# Mutations in a nanobody directed at a bacterial FHA protein

The nanobody covered a surface of the bacterial FHA protein made largely of β-strands, with a hydrophobic patch of isoleucine, methionine and phenylalanine bordered by exposed backbone and charged side chains. All structures and binding effects described here were computed, not measured.

Target sequence: MVLSKVVTTIGKPGVAVASITKRHQGHVLAHVEGPDRPLLNGTPMGESPVPLKHGDRITLAGTEMQFEQG

Starting nanobody: QVQLVESGGGPVEAGGSLRLSCAASGRTFSIEAMAWFRQAPGKEREFLSVLFGEIPLTSIADSVKGRFTMSRDPAKITVYLQMNGLKPEDTAVYYCAAHRPRPGDVVQPLNAEYDWGQGTQVTVSS

Backbone model:
């Protein structure tokens, strides 16, 4: 298998786009583009990528999603 | 070129449970997210739940949170919607949907182009 999906870019272009990167120690969330910053557990993200943990809630373009490391 | 076939619908009494299944076939490798929607007579199609293919993210609509749960089999080609505590207002046609963005494009599970199944009728009697 080729590791073609190390990075997944999600969201709504023109509004809020984020990336989730697979690492050996977990997943990292980053804001890519858009005027709306992703909310992590209700708080707007800063400029730096952040690691995700089980149970984290991500709001992107008004949609709340839950990260579940299982 | 993806085909989606829903099953598991039917009549059920209020308070009951149903498990809907959606089997995907065709070019399934391109599916980045699978979703469930429903449409009651005279109403707009309502988003219920989405599950991503490559990352462990899920979303479920507030109107069914706590009662409906979306899952998939380990092979990632069949998704399920477990519906508990069914109410007459849950009566609708339930649709499975697949989001297949072009390689490199942003995955947009909401407000995106979807491939749709034909739907399965759920009828909840009081």
């Amino acid at each position: 298998m080729v590791l073609s999906k190390v990075v997944t870019t999600i969201g709504k272009p023109g509004v809020a786009v984020a990336s989730i990167t697979k690492r050996h120690q977990g997943h990292v969330l980053a804001h890519v583009e858009g005027p709306d910053r992703p909310l992590l557990n209700g708080t707007p993200m800063g400029e730096s990528p952040v690691p995700l943990k089980h149970g984290d809630r991500i709001t992107l373009a008004g949609t709340e999603m839950q990260f579940e490391q299982g | 070129q993806v085909q989606l076939v829903e099953s598991g619908g039917g009549p059920v009494e209020a308070g009951g449970s149903l498990r809907l299944s959606c089997a995907a076939s065709g070019r399934t490798f391109s599916i980045e997210a699978m979703a469930w929607f429903r449409q009651a007579p005279g109403k707009e199609r309502e988003f219920l739940s989405v599950l991503f293919g490559e990352i462990p993210l899920t979303s479920i609509a507030d109107s069914v949170k706590g009662r409906f749960t979306m899952s998939r089999d380990p092979a990632k080609i069949t998704v399920y919607l477990q519906m508990n505590g069914l109410k007459p207002e849950d009566t609708a046609v339930y649709y499975c949907a697949a989001h297949r963005p072009r390689p490199g494009d942003v995955v947009q599970p909401l407000n995106a182009e979807y491939d749709w199944g034909q739907g399965t009728q759920v009828t909840v009697s009081s």

Residues are numbered sequentially along each chain, not by an antibody scheme. In the starting model, the binder's CDR2 loop lay across target Ile20, Met65 and Phe67, while CDR3 ran alongside target Thr9 to Pro13. Each variant was made from, and compared with, the best design so far, called the incumbent.

Variant 1. S30D put a negative charge in CDR1, where Ser30 had no steady contact with the target. The predicted effect was negative. Asp30 found no partner either, but the pose shifted: CDR3 lost contacts with target Pro13 and Val17 and a backbone hydrogen bond to Thr9, while gaining contact with Thr63. No local interaction explained the shift.

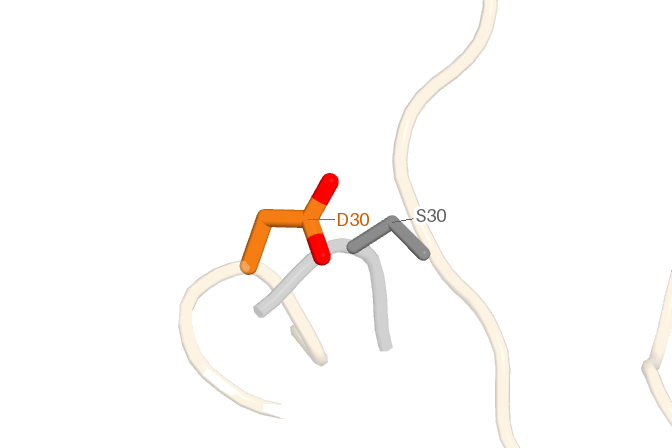
S30D, with the old side chain gray and the new one orange; target residues, blue in the close-ups, are here too distant to be drawn. Only one of the repeated predictions is pictured each time, with dashes for its possible hydrogen bonds; some don't hold up in repeat predictions, and the text doesn't count them.

Variant 2. Binder Leu57, which rested against target Ile20, Met65 and Phe67, became aromatic in L57Y. This was predicted to impair binding severely. The variant could not be placed reliably on the target, possibly because the rigid tyrosine ring was too large for the space that leucine filled.

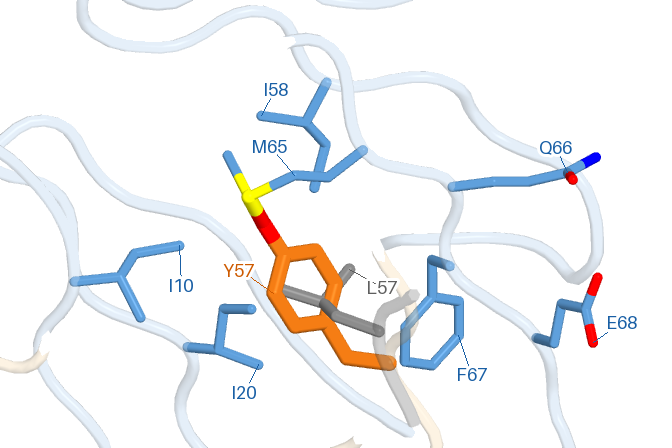
L57Y beside target Ile20, Met65, Phe67 and their neighbours.

Variant 3. L57K offered the same hydrophobic patch a flexible, positively charged side chain in place of leucine. The mutation was expected to hurt badly. No dependable binding mode emerged, plausibly reflecting the cost of burying a charge among nonpolar residues.

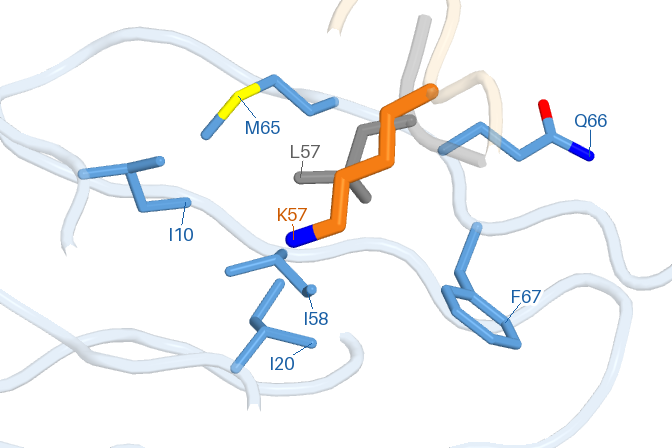
L57K, laid onto the incumbent's pose, with target Ile10, Ile20, Met65 and Phe67.

Variant 4. P56W enlarged binder Pro56, which lay against target His27, Phe67 and Glu68 and shared a backbone hydrogen bond with Glu68. The change was predicted to destabilize the complex. Trp56 kept that bond but traded the proline's packing for target Gly70, and binder Glu54 lost contact with target Lys5. The compact proline ring probably fitted this surface more closely.

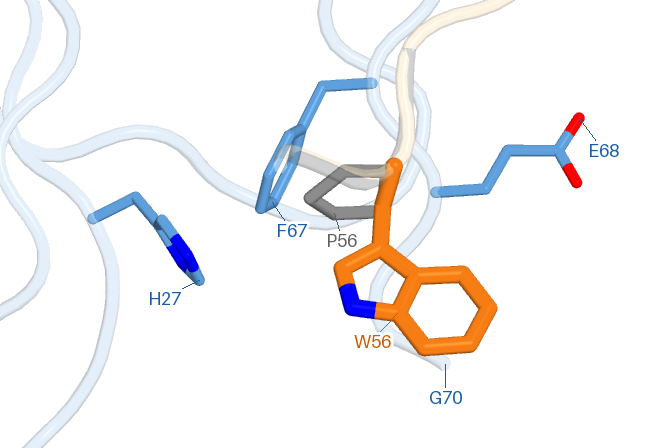
P56W with target His27, Phe67, Glu68 and Gly70.

Variant 5. In CDR3, Q108D replaced a glutamine that leaned on target Pro13 with a shorter, acidic residue. The predicted effect was positive, and this variant became the incumbent. Asp108 sat against target Gly11. Attraction to nearby target Lys12 may have contributed, although no salt bridge appeared.

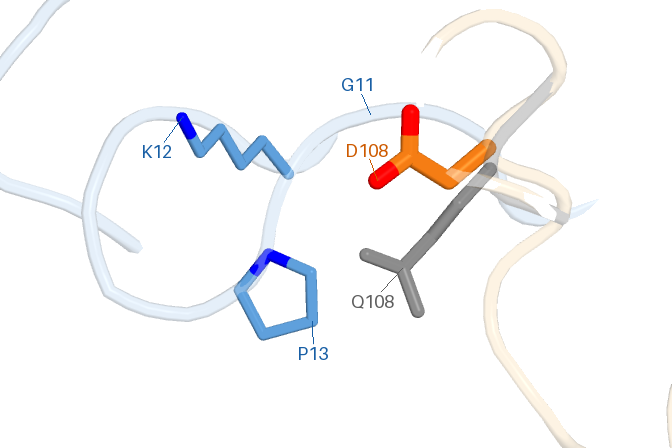
Q108D with target Gly11, Lys12 and Pro13.

Variant 6. S30D was tried on the design carrying Q108D, in which Ser30 still lacked a steady target contact. Predicted binding was essentially unchanged, and the incumbent stayed. Asp30 remained unengaged. Contacts from binder Phe52 to target Met65 and from binder Asp108 to target Gly11 disappeared, apparently at little cost.

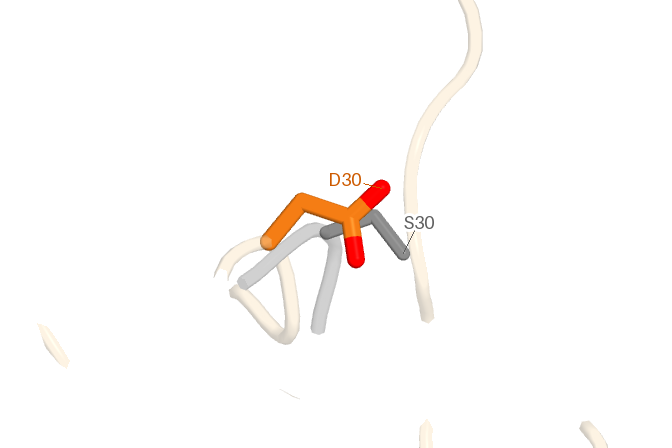
S30D, with no target residue near enough to be drawn.

Variant 7. E32R reversed the charge of binder Glu32, the salt-bridge partner of target Lys5. It was predicted to impair binding. Arg32 only grazed target Thr8, and binder Glu54 also lost its contact with Lys5. The likely cause was the exchange of an attractive ion pair for two like charges.

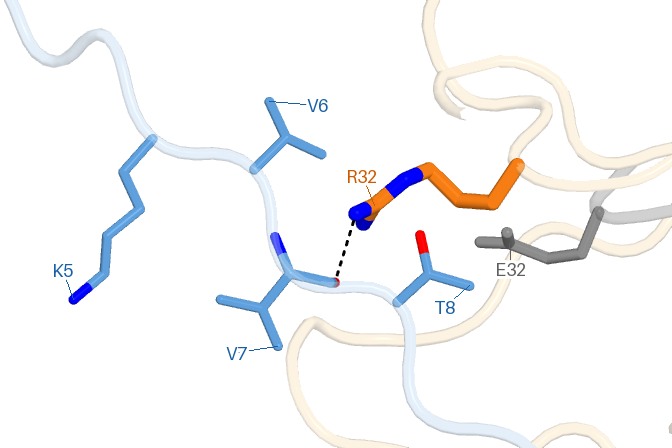
E32R with target Lys5, Val6, Val7 and Thr8.

Variant 8. Binder Val106 nestled against target Thr9, Ile10, Gly11, Pro13 and Val17, and V106L lengthened it by one carbon. This was expected to hurt. Leu106 retained Thr9, Pro13 and Val17 but lost Ile10 and Gly11, suggesting that valine, which branches nearer the backbone, matched the site better.

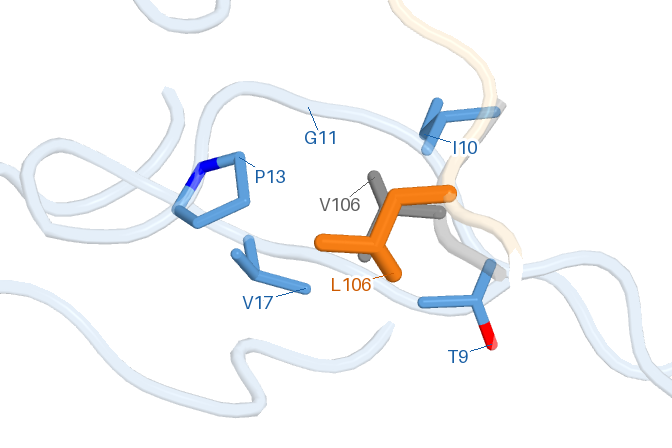
V106L with target Thr9, Ile10, Gly11, Pro13 and Val17.

Variant 9. S59D altered a CDR2 serine that hydrogen-bonded to the backbone of target Glu64 and touched Met65. The predicted effect was strongly negative. Asp59 still touched the methionine, but the hydrogen bond was gone, as was the salt bridge from binder Lys65 to target Glu64. A carboxylate cannot donate a hydrogen bond as a hydroxyl does, and it probably repelled Glu64 too.

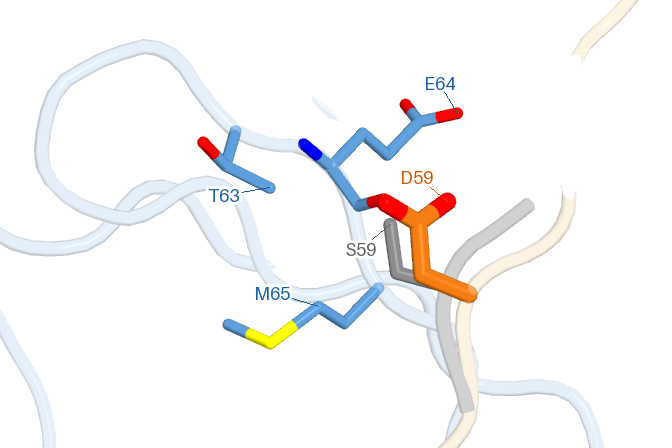
S59D with target Thr63, Glu64 and Met65.

Variant 10. L57R substituted arginine for binder Leu57, which in this incumbent contacted target Met65 and Phe67. It was predicted to destabilize the complex greatly. As with tyrosine and lysine, the binder's placement became uncertain. All three are longer and more polar than leucine, so the site appeared to need a compact, nonpolar side chain.

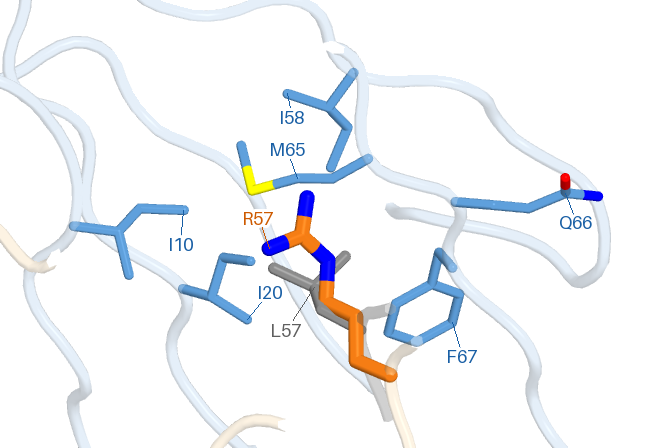
L57R, laid onto the incumbent's pose, with target Ile20, Ile58, Met65 and Phe67.

Variant 11. N111I made a CDR3 position hydrophobic where asparagine had only brushed target Lys12. The mutation was predicted to impair binding. Ile111 had no lasting contact with the target. So small a change in contacts did not explain the result, though the loop's preferred shape may have been affected.

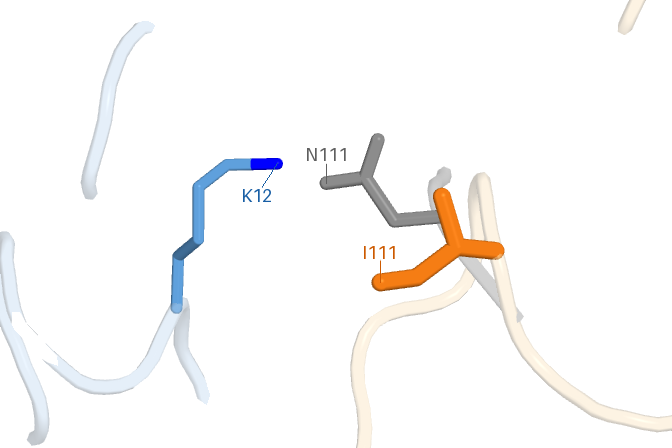
N111I with target Lys12.

Variant 12. E54S shortened and neutralized binder Glu54, which lay against target Lys5 and held Lys22 through a salt bridge and a backbone hydrogen bond. It was predicted to improve binding and was carried forward with Q108D. Ser54 hydrogen-bonded to target Thr8, paired its backbone with Val2, and contacted Val2, Leu3 and Lys5. Binder Thr28 and Ile31 also formed backbone hydrogen bonds with target Met1 and Val2, respectively. The smaller side chain may have made room for the target's N-terminus, outweighing the lost salt bridge.

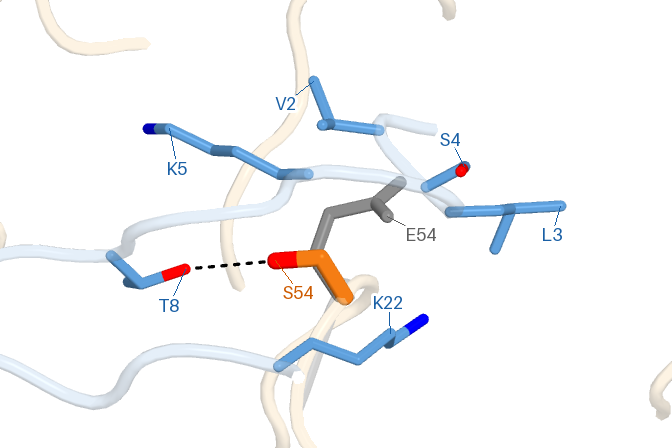
E54S with target Val2, Leu3, Lys5, Thr8 and Lys22.

Variant 13. S30D was applied to the new incumbent, whose Ser30 lightly touched target Val2. The predicted effect was neutral, and the mutation was not kept. Asp30 made the same marginal contact, which presumably offered its charge nothing.

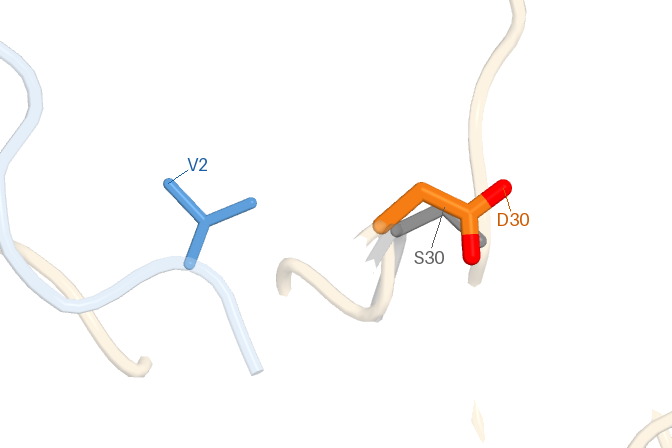
S30D with target Val2.

Variant 14. V107D introduced an acid at binder Val107, whose backbone hydrogen-bonded to those of target Thr9 and Gly11. The change was expected to hurt. Asp107 lost both bonds and merely skimmed target Thr9 to Gly11. Valine favors an extended backbone more than aspartate does, which may have kept this segment aligned for pairing.

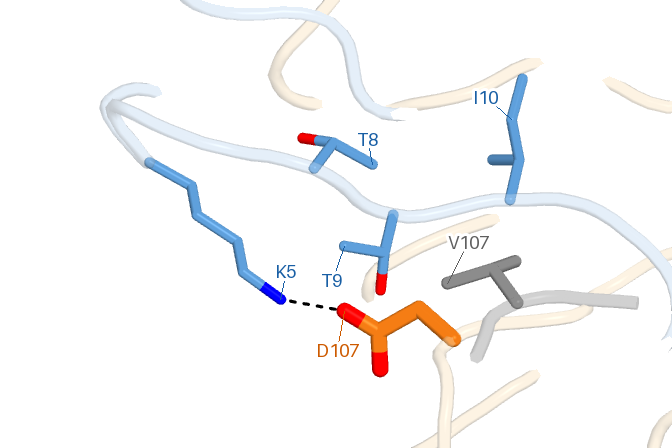
V107D with target Lys5, Thr8, Thr9 and Ile10.

Variant 15. G53W placed a bulky aromatic group at binder Gly53, which had only glancing contact with target Met1, Val2 and Leu3. This was expected to help, and it joined Q108D and E54S in the incumbent. Trp53 made no steady target contact, however, and binder Thr28 and Ile31 lost their hold on the target's N-terminus. The contacts did not account for the gain; replacing a flexible glycine may have steadied CDR2.

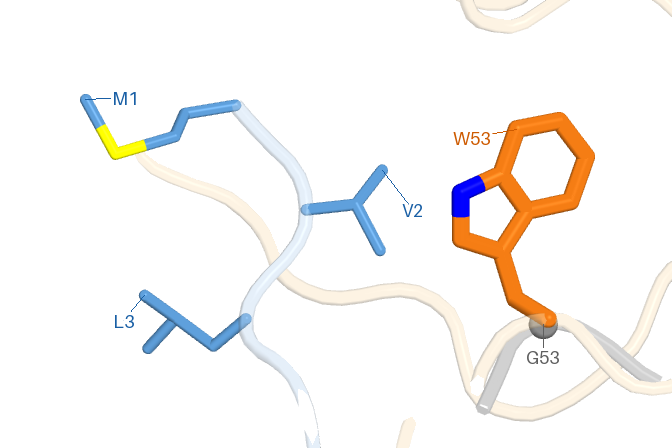
G53W with target Met1, Val2 and Leu3.

Variant 16. S30D was tested alongside those mutations, with Ser30 just within reach of target Met1 and Leu3. It was expected neither to help nor to hurt appreciably, so serine stayed. Asp30 had no steady partner. Binder Phe29 gained packing and a backbone hydrogen bond with target Leu3, while binder Glu32 lost its packing against target Lys5, changes that may have offset each other.

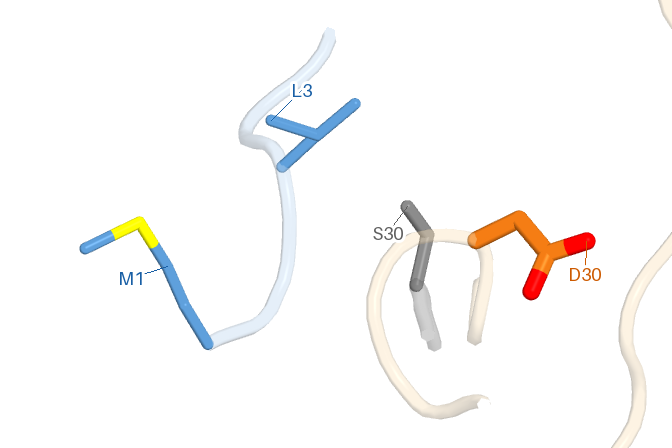
S30D with target Met1 and Leu3.

The best design overall was variant 15, carrying G53W, E54S and Q108D. Its interface was modelled with confidence, and together the mutations were predicted to improve binding greatly over the start.

Final nanobody: QVQLVESGGGPVEAGGSLRLSCAASGRTFSIEAMAWFRQAPGKEREFLSVLFWSIPLTSIADSVKGRFTMSRDPAKITVYLQMNGLKPEDTAVYYCAAHRPRPGDVVDPLNAEYDWGQGTQVTVSS

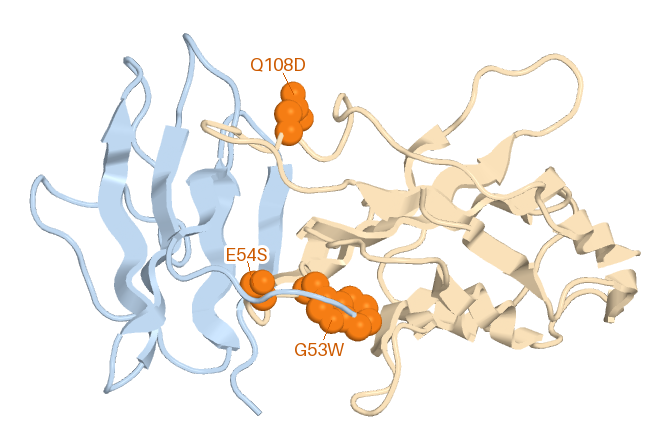
The final complex, with the target pale blue, the binder pale orange and the side chains that differ from the start as orange spheres.

The predictions favored a binder that covered the target's hydrophobic patch with closely fitting side chains and paired with the backbone on either side. In CDR2, this meant leucine at 57 against target Ile20, Met65 and Phe67, proline at 56 against His27 and Phe67, and a small hydrogen-bond donor at 59. Binder Phe52 and Ile55 added packing and Thr58 paired with target Gln66, though none of these was varied. In CDR3, valines at 106 and 107 were preferred along target Thr9 to Gly11. Two salt bridges completed the interface, from binder Glu32 to target Lys5 and from binder Lys65 to target Glu64.

The predicted gains came at the margins, from tryptophan at 53, serine at 54 and aspartate at 108. Their basis was less certain, since in the final model only Ser54 kept a steady target contact, a backbone hydrogen bond to Lys22. The predictions disfavored longer or charged residues at 57, extra bulk at 56 or 106, acids at 59 or 107, a positive charge at 32 and isoleucine at 111, and they never rewarded aspartate at 30.